Side-chain edits to a minibinder against a Clostridiales NUDIX protein

The target was a NUDIX domain-containing protein from a Clostridiales bacterium, and the binder was a 75-residue minibinder.

Target sequence: MTWAEGLRAPIQTDKALLRFDEEVDDGQLTYALIPSTHKGLWVWGQKAGKNTWEFPGGHIEPGETPEQAARRELNEESGAVDFTLTPLCTYSVRWILKDGGLDLPVYGKLFTADIQSFEPLRHEIARIAFFEGLPDTLSYPEIQPYLMQRVIAFRAAINT

Starting binder: SKANIKDEKGNLVFWPDYDDDEDLSEEELVEELIEGLEEFLENLEDEEQRRDIARAVFEINGVEDVEEALDELFQ

Computed backbone of the complex, before any changes:
């Protein structure tokens, strides 16, 4: 067993159970999520009417592959035009319900991108910003740091 | 590291809200973006990185003549 296999244990936070490296068919995937960089800085988005930051991503639409959804969401939510896109893994989140039980798992596909160029943001996205790391105010603080940590580890492994 | 806002951890790039009854000229938009960029860029040591980040900001905010805006910022 490698050290990476030991890192696949569930991560339980106050509000969620997060698992990486799930083995499910693409048809079970709900989200594509793309923590991305531009010139060494992380790209974070803030939707109109919100004051929190999140990675580019969203629902996979009917008829899309996970990669097609990732490309579409990355453009829609960051303005990315030229970019590399690399899949990492399938992940799941189970939210902790008010009664203390776990909701059903929701599956997503984790990608990363290095964005080379942008076009103007669509009106539904209020802004994007460039951070060296995590913003102070996250839309999903229970999972976003761990998703970013997985992407950082992945990039380090493929660049050696 | 300082951002173009007063946050010690990072920078905000913002989209001017044109739907609130004001249209900015290209010159006004570029001027506003440069003001927002200058403090953030001081935290970046690599000249190429500075220029590339500024380019992204101008592109995202719909500046039509991005190279002219870059020349103004880095003159």
């Amino acid at each position: 067993m490698t050290w990476a296999e030991g890192l696949r244990a569930p991560i339980q936070t106050d509000k969620a159970l997060l698992r990486f490296d799930e083995e499910v068919d693409d048809g079970q995937l709900t989200y594509a999520l793309i923590p991305s960089t531009h010139k060494g800085l992380w790209v974070w988005g803030q939707k109109a009417g919100k004051n929190t930051w999140e990675f580019p991503g969203g629902h996979i639409e009917p008829g899309e592959t996970p990669e097609q959804a990732a490309r579409r969401e990355l453009n829609e939510e960051s303005g990315a035009v030229d970019f590399t896109l690399t899949p990492l893994c399938t992940y799941s989140v189970r939210w902790i319900l008010k009664d203390g039980g776990l909701d059903l798992p929701v599956y997503g596909k984790l990608f990363t991108a290095d964005i080379q160029s942008f076009e103007p943001l669509r009106h539904e996205i209020a802004r994007i910003a460039f951070f060296e790391g995590l913003p102070d105010t996250l839309s999903y603080p229970e999972i976003q740091p761990y998703l970013m940590q997985r992407v950082i580890a992945f990039r380090a492994a493929i660049n050696t | 590291s300082k951002a173009n806002i007063k946050d010690e951890k990072g920078n905000l790039v913002f989209w001017p809200d044109y739907d609130d009854d004001e249209d900015l000229s290209e010159e006004e938009l570029v001027e506003e973006l440069i003001e927002g960029l200058e403090e953030f860029l001081e935290n970046l040591e690599d000249e190429e990185q500075r220029r590339d980040i500024a380019r992204a900001v101008f592109e995202i905010n719909g500046v039509e003549d991005v190279e002219e805006a870059l020349d103004e910022l880095f003159q």

The site comprised the target's strand residues L41, F118 and R127 to F131, with neighbors including H38, K39, L121 and D136. The starting binder met it through its second helix and an N-terminal loop. All structures and effects described here were computed, and none was confirmed by experiment. Each round edited the best design so far, termed the reference.

1. The first round combined E59->D and I60->N in the second helix. E59 had rested on target F118 and hydrogen-bonded to its backbone, while I60 had nestled among target F118, L121, I128 and F130. The result was predicted to be a far looser binder than the reference. No reliable pose emerged, plausibly because asparagine suited the hydrophobic pocket poorly and aspartate lacked glutamate's reach.

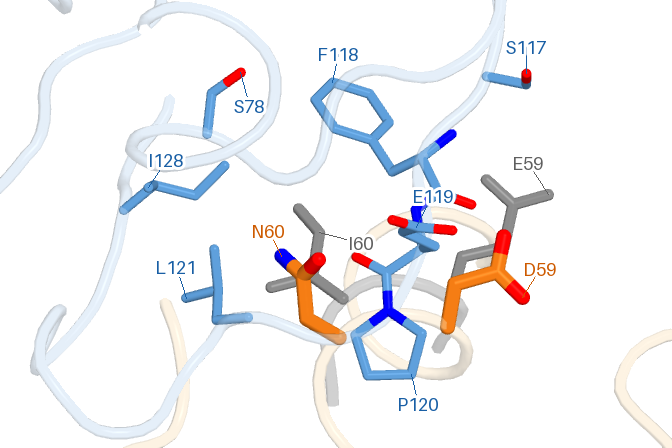
I60->N and E59->D overlaid on the reference pose near target F118, L121 and I128, with old side chains gray, new ones orange and target residues blue. These views use one predicted model apiece and draw its polar contacts as dashes; a bond that most other predictions lack is treated as absent in the text.

2. The edits were N11->W, V13->W, A56->V and I60->Y. In the loop, N11 had grazed target F131 and V13 had rested on target A129; A56 and I60 had both met target F118. Our calculations indicated that the set strongly disfavored complex formation. The binder could not be placed with confidence. Every replacement was larger, suggesting crowding.

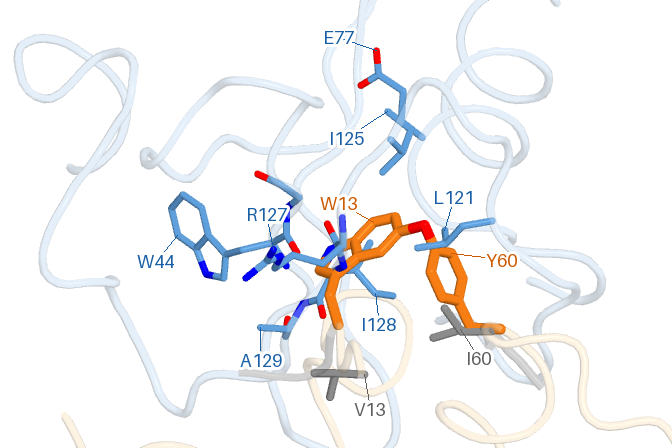
I60->Y and V13->W overlaid on the reference pose near target L121, I128 and A129.

3. I53->S was paired with G62->N. I53 had lain against target L41 and F130, and G62 had skimmed target P120. The predicted binding call was a large loss. The pose became uncertain. Serine probably left a hydrophobic patch uncovered, although replacing the flexible glycine may also have mattered.

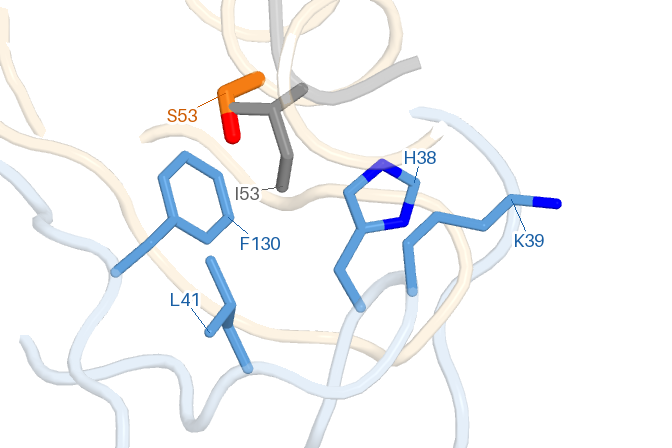
I53->S overlaid on the reference pose near target L41 and F130.

4. G10->A altered a loop residue without steady target contact, and I53->W revisited the position facing target L41 and F130. Benchmarked against the reference, the variant ranked lower for predicted binding. A10 reached target F131, and the tryptophan extended its contacts to target H38 and K39. However, the pose shifted, and Q49 and D52 lost their hydrogen bonds to target K39 and H38, respectively. The large ring may have displaced the helix.

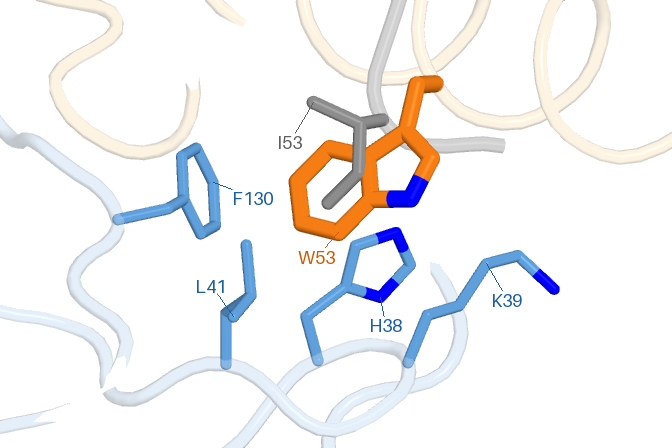
I53->W with target H38, K39, L41 and F130.

5. N43->Q changed a first-helix residue with no steady target contact. It accompanied D52->W, where aspartate had formed a salt bridge with target K39 and a backbone hydrogen bond with target H38. The binder bearing both was predicted to engage the target far more tightly, and became the reference. W52 kept the hydrogen bond and lay against both target residues, while Q43 remained out of contact. Aromatic packing seemed to outweigh the salt bridge, though neither edit was tested alone.

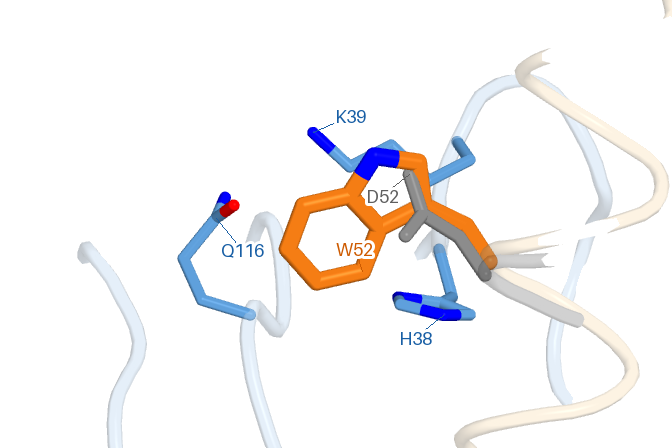
D52->W with target H38, K39 and Q116.

6. This round combined N11->S, L12->Y, F40->L and G62->A. The original contacts were all light: N11 with target F131 and E132, L12 with target F130, F40 with target L41 and F130, and G62 with target P120. The variant was modelled as a much looser binder and had no dependable pose. Such marginal contacts did not explain the loss.

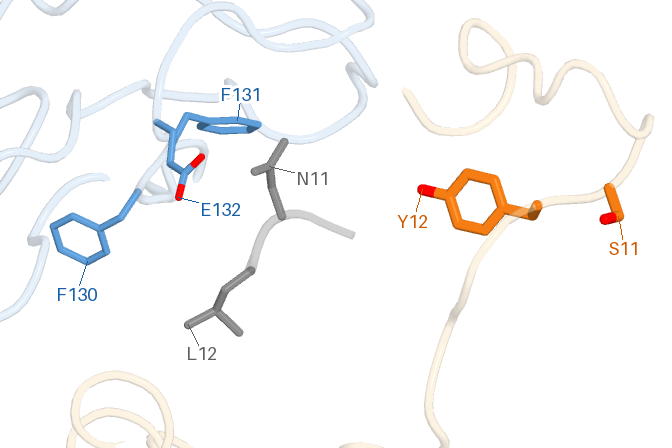
N11->S and L12->Y overlaid on the reference pose near target F130, F131 and E132.

7. Q49->E and I53->K put charges on the second helix. Q49 had hydrogen-bonded to the backbone of target K39, and I53 had covered target L41 and F130. By our calculations, the pair heavily disfavored association. No credible placement was found. Glutamate lacks glutamine's side-chain hydrogen-bond donor, and burying lysine against nonpolar residues was probably costly.

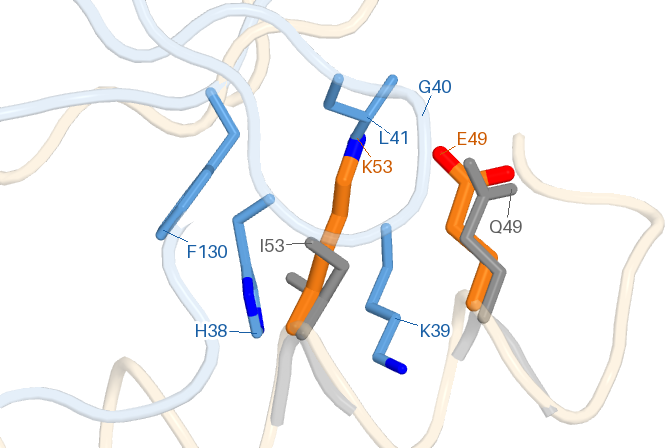
I53->K and Q49->E overlaid on the reference pose near target K39, L41 and F130.

8. F14->E replaced a loop residue that had brushed target I128 and F130, and W52->A removed the ring lying against target H38 and K39. The computed call was a large loss of binding. In a shifted pose, E14 formed a salt bridge with target R127, while A52 retained contact only with target K39. This fitted a need for a broad side chain at position 52, although F14->E may have contributed.

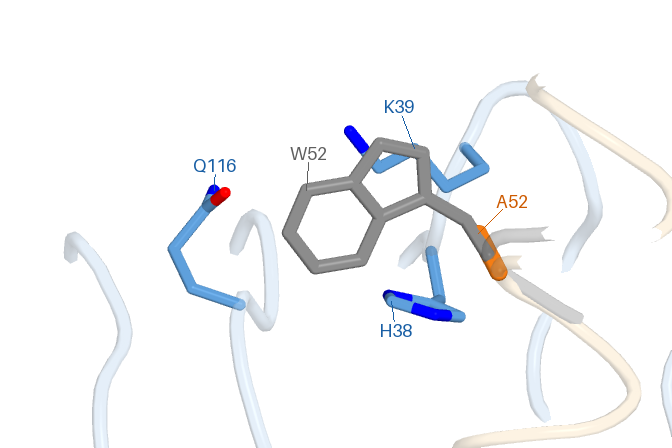
W52->A with target H38, K39 and Q116.

9. K9->N and V13->G both fell in the loop, where K9 had leaned on target D136 and V13 had grazed target A129. The variant ranked higher for predicted binding and became the reference. N9 hydrogen-bonded to target D136, and G13 lightly met target F130 and F131. W15 moved from target R127 to F131, and V57 replaced I53 against target F130. Glycine may have let the loop settle along the target's strand, but the new hydrogen bond could also have helped.

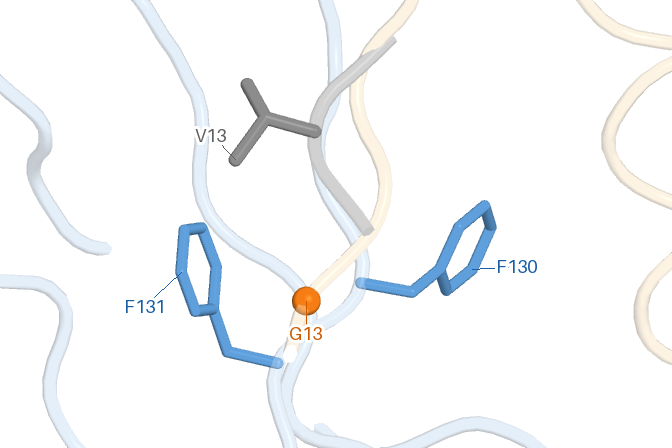
V13->G near target F130 and F131, with the old binder overlaid on the new pose.

10. The edits were F14->H, F40->K, I53->K and I60->V. F14 had shared a backbone hydrogen bond with target F130, F40 and I53 had flanked target L41, and I60 had filled the pocket beside target F118. This binder was expected to engage the target far less tightly than the reference. Its position was unresolved, perhaps because lysines surrounded a leucine and valine underfilled the pocket.

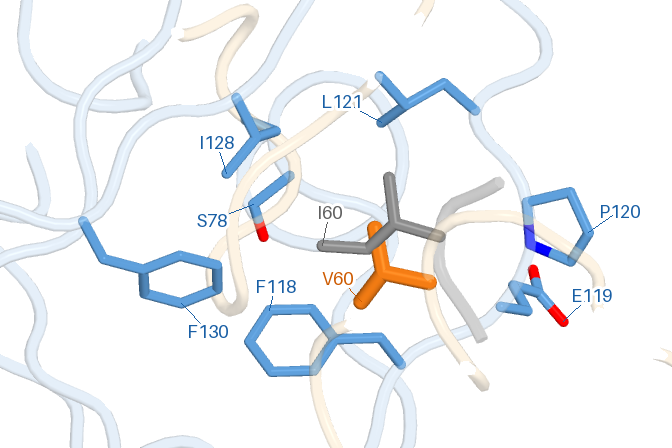
I60->V overlaid on the reference pose near target F118, L121, I128 and F130.

11. Y18->I, V57->T, E59->N and I60->A were made together. Y18 had skimmed target R127, V57 had rested on target F130, and E59 and I60 had held the region around target F118. A much looser binder was predicted. I18 still skimmed its partner, but T57 made only faint contact and N59 lost the hydrogen bond to target F118. A60 kept a backbone bond to target L121 but packed only against target I128. Reduced hydrophobic burial was a likely cause.

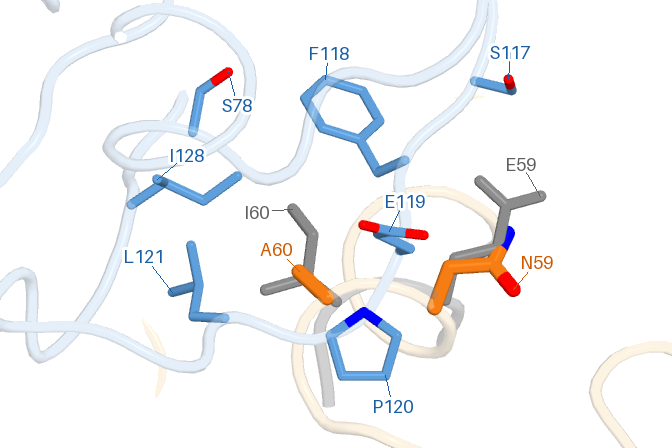
I60->A and E59->N with target F118, L121 and I128.

12. L12->M and F14->Q altered loop residues whose backbones had hydrogen-bonded to target E132 and F130, respectively; L12 had also rested against target E132. Our calculations indicated that the edits strongly disfavored the complex. No trustworthy pose remained. Since either replacement could make the same backbone bonds, the original side chains may have served to hold the loop in shape.

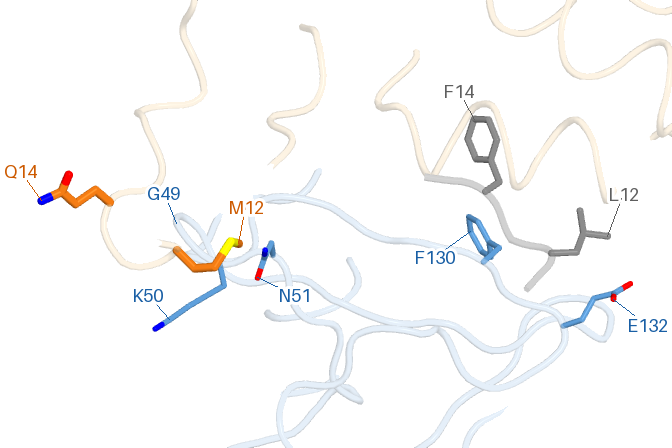
L12->M and F14->Q overlaid on the reference pose near target F130 and E132.

13. P16->H changed a loop residue that had brushed target R127 and I128, and E42->Q a first-helix residue without steady contact. The predicted call was essentially no change, so the reference was retained. H16 stayed at the fringe and Q42 out of contact. D17 gained a salt bridge with target R127, and W15 and I53 added packing, while N11 left target F131. These rearrangements apparently brought little net benefit.

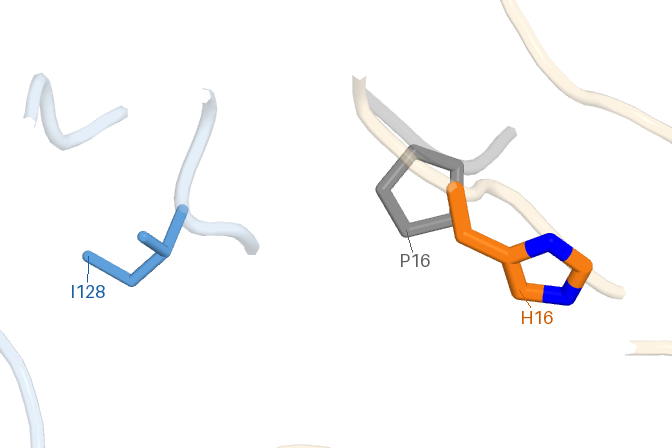
P16->H with target I128.

14. This round combined G13->L, F14->Y, F40->L and E59->I. G13 had lain lightly beside target F130 and F131, F14 had backbone-bonded to target F130, F40 had met target L41, and E59 had hydrogen-bonded to target F118. The variant ranked far below the reference for predicted binding and could not be reliably positioned. Isoleucine could not reproduce glutamate's side-chain hydrogen bond, and leucine at position 13 may have crowded the loop.

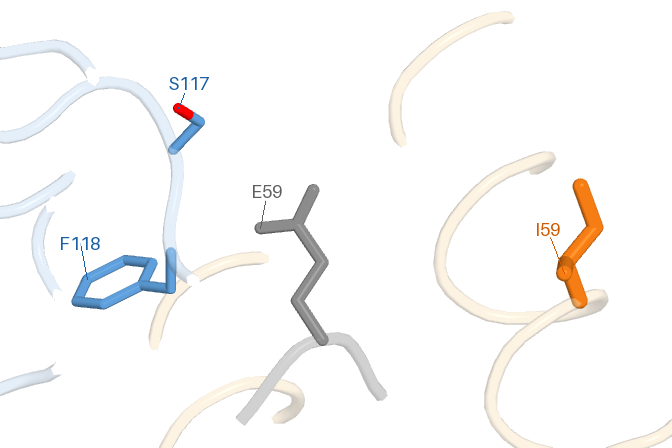
E59->I overlaid on the reference pose near target S117 and F118.

15. G13->D and F40->H placed polar side chains where glycine had skirted target F130 and F131 and phenylalanine had covered target L41. The binder was predicted to engage the target much less tightly. D13 formed a salt bridge with target R127, but the pose shifted, H40 no longer packed against target L41, and D7 lost its hold on target D136. As in round 8, the new salt bridge seemed a poor exchange for the earlier arrangement.

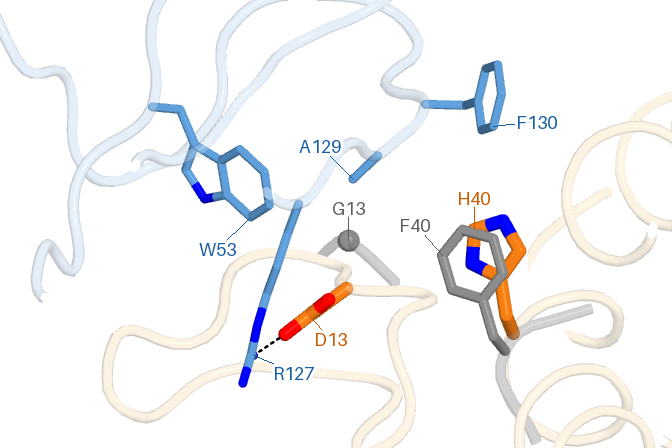
G13->D and F40->H near target R127 and F130, with the old binder overlaid on the new pose.

16. The edits were I5->T, E8->D, P16->H and E26->D. I5 and E26 had lacked steady contacts, E8 had sat near the like-charged target D136, and P16 had brushed target R127 and I128. The result was modelled as a tighter binder and became the reference. D8 gained a backbone hydrogen bond with target D136 despite their shared charge; T5, H16 and D26 made little or no contact. D7 packed against target F131, Q49 against target K39, and D17 paired with target R127. Since P16->H and that salt bridge had accompanied no gain in round 13, E8->D was a plausible but unproven contributor.

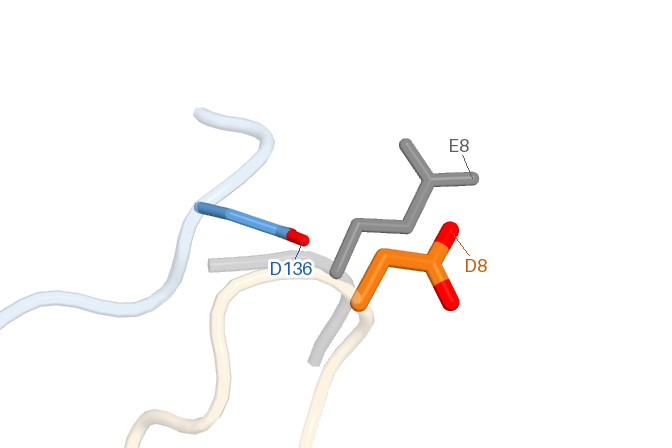
E8->D with target D136.

The best design came from round 16 and carried the edits of rounds 5, 9 and 16. It had a confidently modelled interface and far stronger predicted binding than the start.

Final binder: SKANTKDDNGNLGFWHDYDDDEDLSDEELVEELIEGLEEFLEQLEDEEQRRWIARAVFEINGVEDVEEALDELFQ

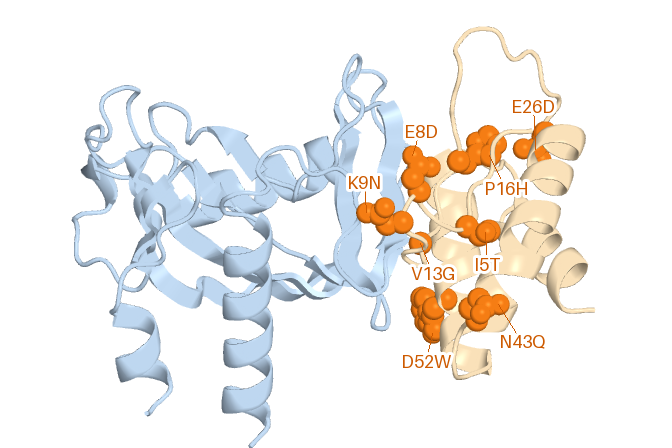
The final complex, with the target pale blue, the binder pale orange and side chains differing from the start as orange spheres.

Although the edits were always tested in groups, the predictions favored a second helix with closely fitted hydrophobic side chains: I60 among target F118, L121, I128 and F130; I53 against target L41, supported by F40; and A56 and V57 over target F130. At the edges, they favored a broad aromatic at position 52 against target H38 and K39, with Q49 and E59 bonding to the backbones of target K39 and F118. In the loop, they favored glycine at position 13, L12 and F14 paired with the backbones of target E132 and F130, W15 over target F131, and short polar residues at positions 7 to 9 beside target D136. They argued against polar, smaller or bulkier replacements for I53 and I60, against replacing F14, F40 or E59, and against salt bridges to target R127 that came at the expense of the pose.